Client: What is the target?

Consultant: It is a HicB family antitoxin from a type II toxin-antitoxin system of Actinomycetes, possibly just one domain of the protein. The site combines a strand, a neighboring helix and nearby loops.

Client: The target sequence is: MAKHRLSVVTYREDDGRYVAQCLEADISSFGGTRAEAEEMITEALELYLEDEPVPAPVSDAAVGTVEVEVADG

The binder is a nanobody, starting from: QVQLVESGGGLVQAGGSLRLSCTASGRSISKYNGAWFRQAPGKERDRVSAISSSGGSTWYHDSVKGRFTISRDNAKNTVYLQMNSLKPEDTAVYYCAAFVGYIDSPYISFVYWGQGTQVTVSS

Modelled complex:
């Protein structure tokens, strides 16, 4: 089995669930903890990649914030 | 890549029936569990039903038990939702999903989503 690195962003939703979102494939997972969400997305990605080509990983991924201005509505 | 396409939605009178289909194009989805979700205006997306990859196990939200039946035909790469005794409260956009995990768990992984089909139940 060859190892591949894929990029995953994790965050917590308002309902307390943790989300893991892969950047290279549109796959998301939920868990009761961050570690569980990471485990779930790992399993899903392994199953997905049995039948799909391994995508090229993104490089230098970063998470940040931006300030936006929207019209009063 | 796999695309999920829902069909069978529409306008129906209360007490009527509809059958939704979710067909995957491209590769087979037989190794994934199937699910139907629905989202009414102003509400969050709710899980309606799920079926295991083999079709051997099913799960239903209490609000639809006895009225809705999920099934699948892996040879046709399709998941179905038979909706009987429809009520105005069933009005929503219905989405199909392929997922990994236990079919009755909130902690699952979504692999594919459909774009949705509108179901409108008039009184």
């Amino acid at each position: 089995m060859a190892k591949h690195r894929l990029s995953v962003v994790t965050y917590r939703e308002d309902d307390g669930r943790y989300v893991a979102q892969c950047l290279e494939a549109d796959i998301s997972s939920f868990g009761g903890t961050r570690a569980e969400a990471e485990e779930m997305i790992t399993e899903a990605l392994e199953l997905y990649l049995e039948d799909e080509p391994v995508p090229a990983p993104v490089s230098d991924a970063a998470v940040g914030t931006v300030e936006v201005e929207v019209a009063d509505g | 890549q796999v695309q999920l396409v829902e069909s069978g939605g529409g306008l129906v009178q209360a007490g009527g029936s509809l059958r939704l289909s979710c067909t995957a194009s491209g590769r087979s989805i037989s190794k994934y569990n199937g699910a139907w979700f629905r989202q009414a205006p102003g509400k969050e997306r709710d899980r309606v039903s799920a079926i295991s990859s083999s079709g051997g196990s099913t799960w239903y939200h209490d609000s639809v038990k006895g009225r809705f039946t999920i099934s699948r035909d892996n040879a046709k790469n399709t998941v179905y939702l038979q909706m009987n005794s429809l009520k105005p409260e069933d009005t929503a956009v219905y989405y199909c999903a392929a997922f990994v995990g236990y079919i009755d768990s909130p902690y699952i992984s979504f692999v594919y989503w459909g774009q949705g089909t509108q179901v409108t139940v008039s009184s």

Consultant: Residues are numbered sequentially along each chain, not by an antibody scheme. All structures and binding effects here are predicted, not measured. The binder's CDR3 loop pairs with the target strand at Ser28 and Phe30, while CDR1 meets the helix around Leu47 and Asp51. Each design is compared with the reference, the best one so far.

Client: What does Pro106Arg do in CDR3?

Consultant: It is predicted to be advantageous and becomes the reference. Proline only grazes the target's Arg17 and Phe30. Arginine forms a salt bridge with target Asp15, hydrogen bonds to its backbone, and packs against Arg17, which the binder's backbone now also bonds to. These gains apparently outweigh the neighboring positive charges and the loss of binder Val100's contact with target Ala44.

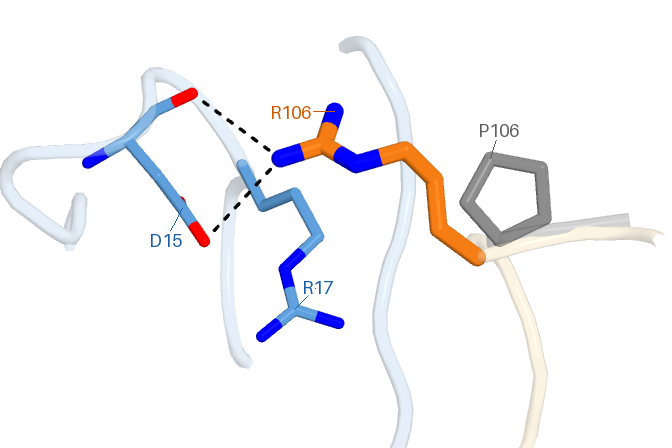
Pro106Arg beside target Asp15 and Arg17, with the old side chain gray, the new one orange and target residues blue. Here and below, any dashes link polar atoms that lie close in one sampled model; the text counts only contacts that most of the models share.

Client: How about Lys31Tyr + Val111Arg?

Consultant: Predicted binding is far weaker, with no reliable docking. In CDR1, Lys31 pairs with the target's Glu50 and Asp51, and in CDR3, Val111 rests on its Ile27 and Tyr48. The design removes a complementary charge and puts another charge on a hydrophobic patch, so either change could be responsible.

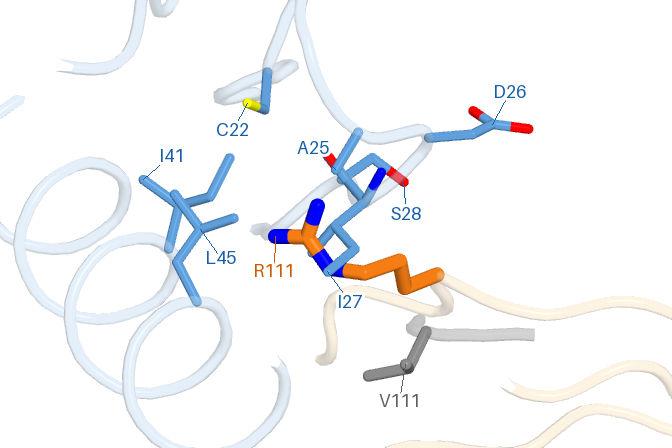
Val111Arg with target Asp26, Ile27, Ser28 and Leu45.

Client: And Ile108Asn?

Consultant: That is predicted to be very damaging, leaving the binder's placement uncertain. Ile108 hydrogen bonds to target Phe30 backbone to backbone, which asparagine could also do, so the contacts do not explain the result. Isoleucine's preference for an extended strand may matter.

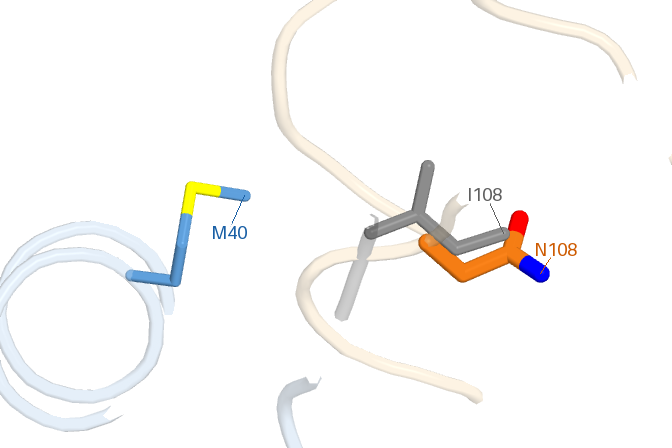
Ile108Asn near target Met40.

Client: What happens with Ser109Thr?

Consultant: Predicted binding becomes much weaker, and no convincing complex emerges. The binder's Ser109 sits against target Ser29, hydrogen bonding to it and to the backbone of Met40. Threonine keeps a hydroxyl, so its extra methyl group may not fit between strand and helix.

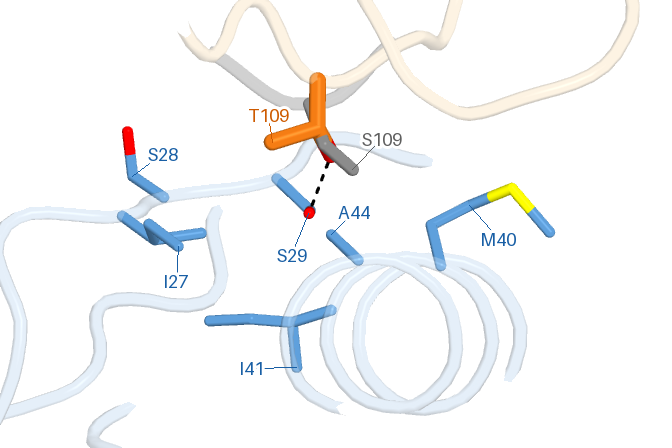
Ser109Thr among target Ser29, Met40 and Ala44.

Client: What about Lys31Gln on its own?

Consultant: It is predicted to be strongly damaging. Glutamine still lies against target Leu47 but loses lysine's hydrogen bond to that residue's backbone and the salt bridges with Glu50 and Asp51. This acidic end of the helix seems to want a positive partner.

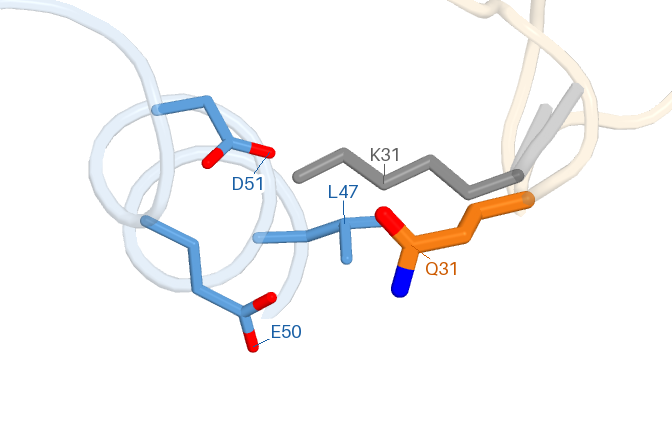
Lys31Gln beside target Leu47, Glu50 and Asp51.

Client: How does Arg106Leu compare?

Consultant: Predicted binding is weaker. The backbone hydrogen bond to target Arg17 survives, but the packing there and the bonds to Asp15 disappear. A nonpolar side chain has nothing to offer a carboxylate, which probably explains the drop.

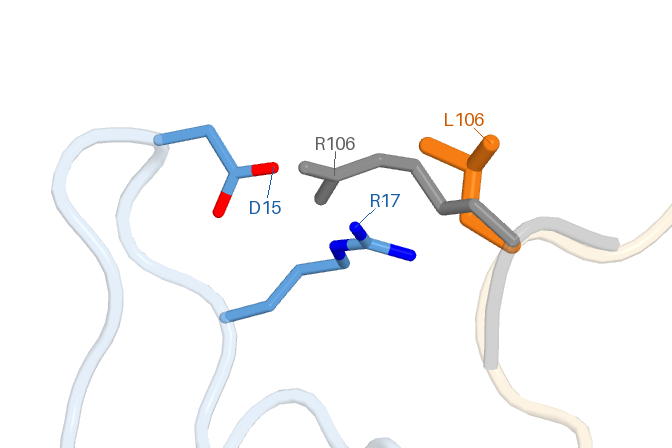
Arg106Leu with target Asp15 and Arg17.

Client: And Arg106Asp + Tyr112Phe?

Consultant: The pair is predicted to be tolerated, about level with the reference, which stays. Asp106 retains only the backbone bond to target Arg17. Phe112, in CDR3, still packs on target Tyr48 but lacks the hydroxyl that bonded to Glu52. Why these losses cost so little is unclear from the contacts.

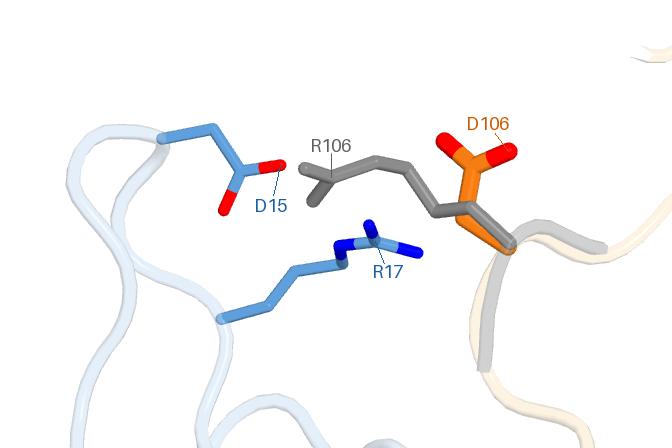
Arg106Asp with target Asp15 and Arg17.

Client: What comes of Phe110Met?

Consultant: Predicted binding is stronger, so Met110 joins Arg106 in the reference. The backbone pairing with target Ser28 remains, while the old ring's packing on Phe30 goes. No new contact accounts for the gain, though a slimmer, flexible side chain may sit more easily on the strand.

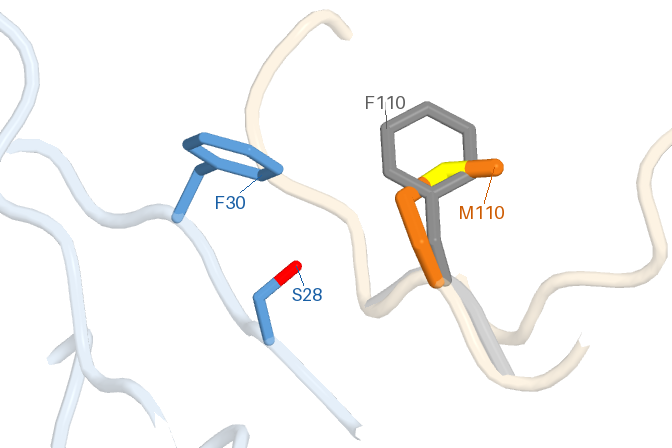
Phe110Met beside target Ser28 and Phe30.

Client: What about Met110Ile + Val111Leu?

Consultant: Together they are predicted to be advantageous, and both carry forward. Ile110 keeps the Ser28 pairing and restores packing on target Phe30. Where valine touched target Ile27 and Tyr48, the longer Leu111 lies along the helix on Ala44, Leu47 and Tyr48.

Elsewhere, binder Tyr112 gains packing on Glu52, Arg27 loses its salt bridge to that residue, and Lys31 lets go of Leu47. A better hydrophobic fit is a plausible cause, but neither change can take the credit alone.

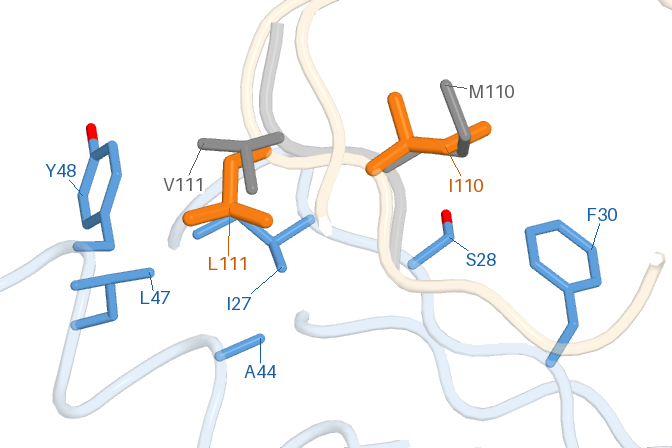
Met110Ile + Val111Leu against target Phe30, Ala44, Leu47 and Tyr48.

Client: How does Tyr107Asp + Ile110Lys fare?

Consultant: Predicted binding is far weaker, and the binder has no dependable position. Its Tyr107 ring covers target Arg17, Phe30, Gly31 and Gly32, and Ile110 also leans on Phe30. Swapping both for charged residues probably spoils that packing, though their separate effects are unknown.

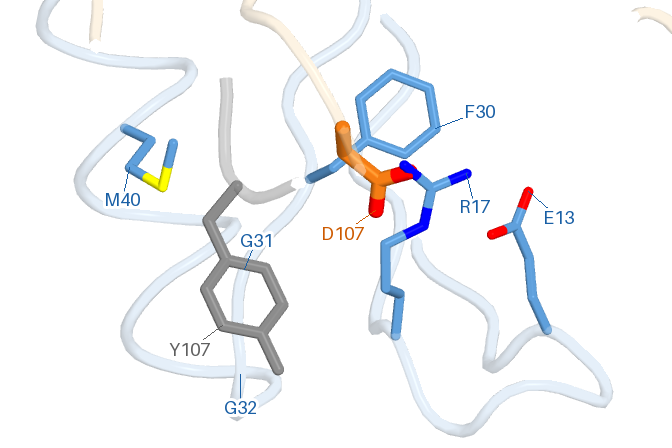
Tyr107Asp with target Arg17, Phe30, Gly31 and Gly32.

Client: And Arg106Asp alone?

Consultant: This is predicted to be damaging. Aspartate keeps the backbone bond to target Arg17 but gives up the Asp15 interactions, and binder Tyr112 stops packing on Glu52. An acid cannot replace arginine's salt bridge to another acid. The earlier level result included Tyr112Phe and used a different reference, so it does not show which difference masked the cost.

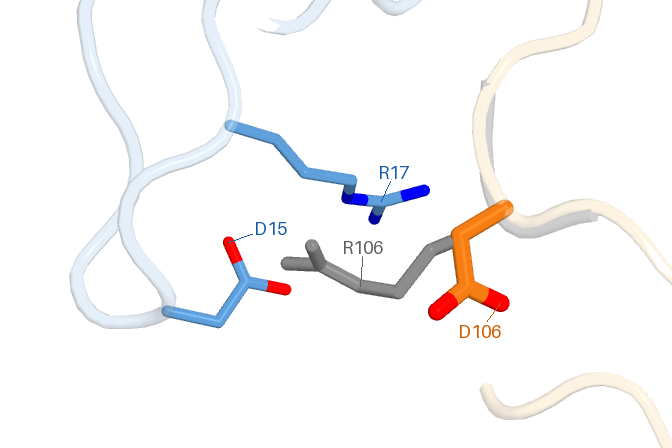
Arg106Asp near target Asp15 and Arg17.

Client: What about Arg106Tyr?

Consultant: Predicted binding is weaker than the reference's. Tyrosine holds only the backbone bond to target Arg17, and binder Arg27 regaining its salt bridge with Glu52 does not make up the difference. As with leucine and aspartate, losing Asp15 is the likely cost.

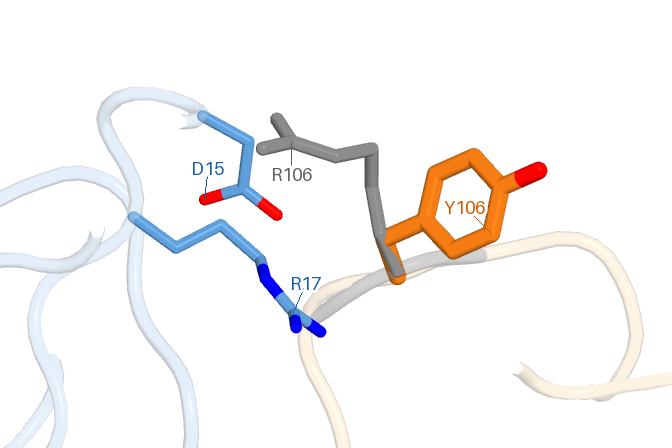
Arg106Tyr beside target Asp15 and Arg17.

Client: What does Tyr32Arg + Ile110Leu do?

Consultant: The combination is predicted to be very damaging, with no trustworthy arrangement of the complex. In CDR1, Tyr32 packs on target Leu47, a nonpolar partner that may suit arginine poorly. Leucine also alters the branching beside target Phe30, and this design alone cannot separate the effects.

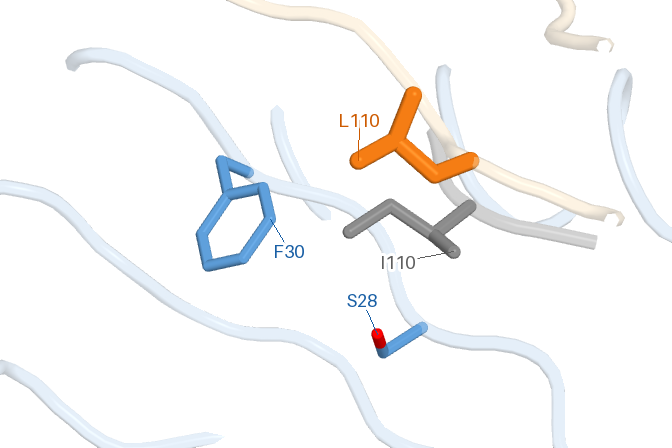
Ile110Leu with target Ser28 and Phe30.

Client: And Ser109Asn?

Consultant: Predicted binding is much weaker, and docking is again uncertain. The reference serine packs on target Ser29 and hydrogen bonds to it. Asparagine can form hydrogen bonds too, but its amide is probably too bulky for this spot.

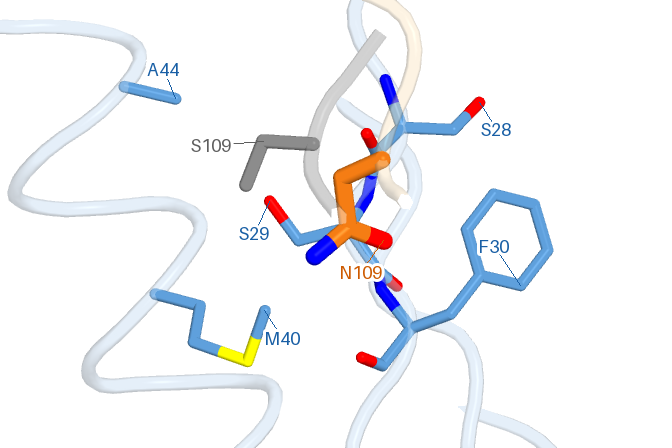
Ser109Asn among target Ser29, Phe30, Met40 and Ala44.

Client: How about Ile110Leu by itself?

Consultant: It is predicted to be tolerated, with no clear gain, so the reference keeps isoleucine. Leucine preserves both the backbone pairing with target Ser28 and the packing on Phe30. That points to Tyr32Arg as the likely problem when the two were combined.

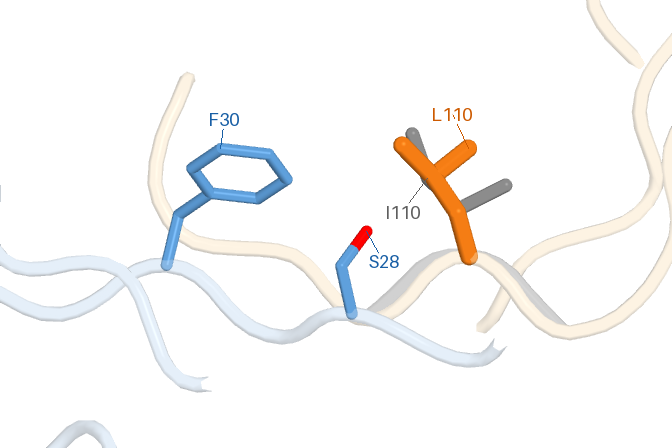
Ile110Leu beside target Ser28 and Phe30.

Client: What happens with Ile110Trp?

Consultant: Predicted binding becomes far weaker. The Ser28 pairing persists and binder Lys31 touches target Leu47 again, but packing on Phe30 is lost. Methionine lacked that packing too and still beat phenylalanine, so the bulk of an aromatic ring is the likelier trouble.

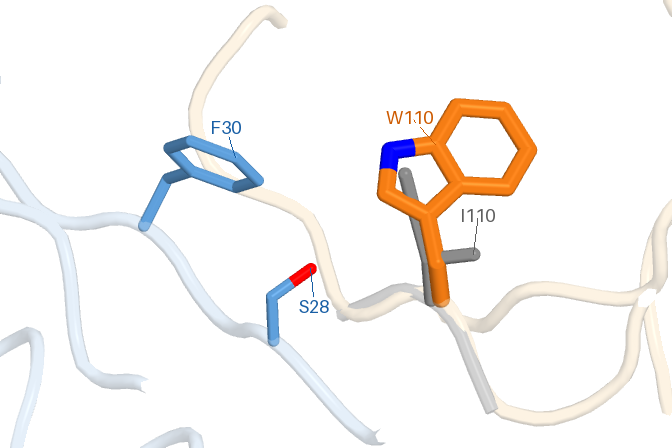
Ile110Trp with target Ser28 and Phe30.

Client: And Tyr32Leu + Ile108Val?

Consultant: These are predicted to be strongly damaging together. Leu32 hardly reaches target Leu47, and the neighboring binder Lys31 loses its salt bridge with Asp51. Val108 keeps the backbone bond to target Phe30. The visible losses are in CDR1, but the smaller side chain at 108 may contribute as well.

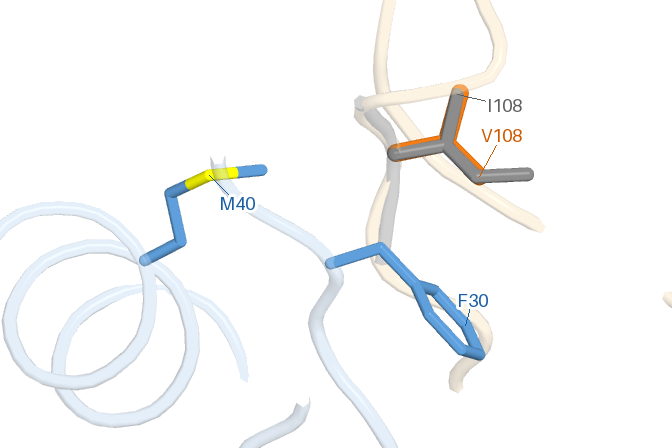
Ile108Val near target Phe30 and Met40.

Client: What about Ser109Ala?

Consultant: Predicted binding is much weaker. Alanine fits against target Ser29 and Met40 but cannot make serine's side-chain hydrogen bond. Nearby, binder Leu111 trades Leu47 for Ile27, Lys31 picks up Leu47, and Tyr112 stops packing on Glu52. Being small is apparently not enough, and the hydroxyl seems to matter too.

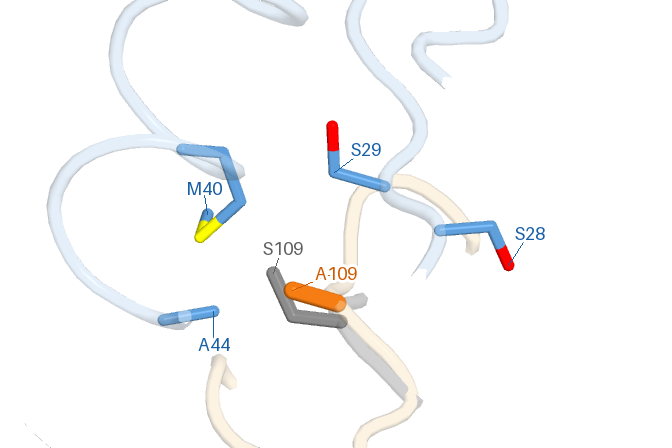
Ser109Ala among target Ser29, Met40 and Ala44.

Client: And Ser109Met?

Consultant: It is predicted to be very damaging, yielding no credible docking. Methionine lacks the hydroxyl that bonds to target Ser29 and is much longer than serine, so it probably fails on both chemistry and size.

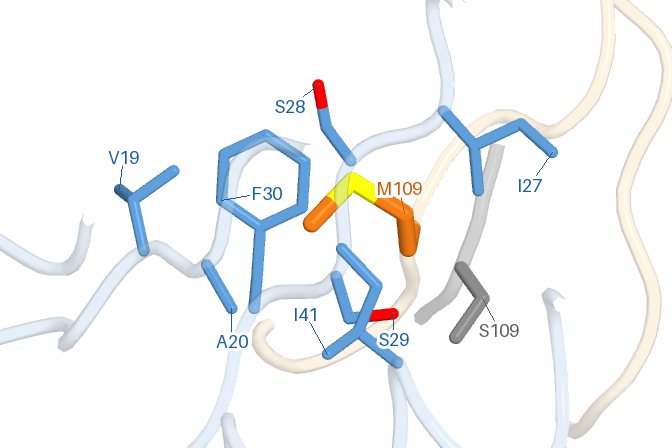
Ser109Met with target Ile27, Ser29, Phe30 and Ile41.

Client: Which design is best overall?

Consultant: The one carrying Pro106Arg + Phe110Ile + Val111Leu relative to the start. Its predicted binding is far stronger, and its interface is modelled with confidence.

Its sequence is: QVQLVESGGGLVQAGGSLRLSCTASGRSISKYNGAWFRQAPGKERDRVSAISSSGGSTWYHDSVKGRFTISRDNAKNTVYLQMNSLKPEDTAVYYCAAFVGYIDSRYISILYWGQGTQVTVSS

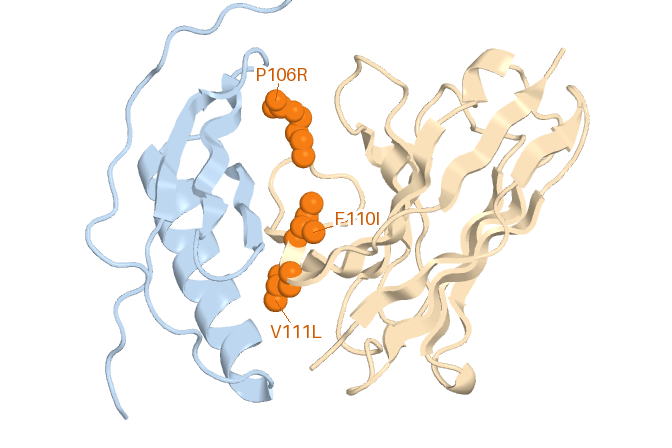
The final complex, with the target pale blue, the binder pale orange and the side chains that differ from the start as orange spheres.

Client: So what does this target want from a binder?

Consultant: The predictions favor a CDR3 that pairs with the target strand, using the backbones of binder positions 108 and 110 against Phe30 and Ser28. Between them, position 109 needs serine, apparently for its small size and its hydroxyl facing Ser29. Position 110 does best with a medium-sized aliphatic side chain, isoleucine or leucine, on Phe30. At 106, arginine is favored for reaching Asp15.

Along the target helix, the best design has binder Leu111 on Ala44, Leu47 and Tyr48, and Tyr112 on Tyr48 and Glu52, although phenylalanine at 112 was tolerated in one combination. In CDR1, the predictions favor positively charged Lys31 facing Asp51 and Tyr32 against Leu47. Tyr107 and Ile108 are also worth keeping, though the evidence for Tyr107 comes only from a paired change.

The predictions argue against replacing Ser109, neutralizing Lys31, or putting asparagine at 108 or tryptophan at 110. Charged side chains on the hydrophobic contacts at 32, 107, 110 and 111 also look unpromising, though each was tried only alongside another change.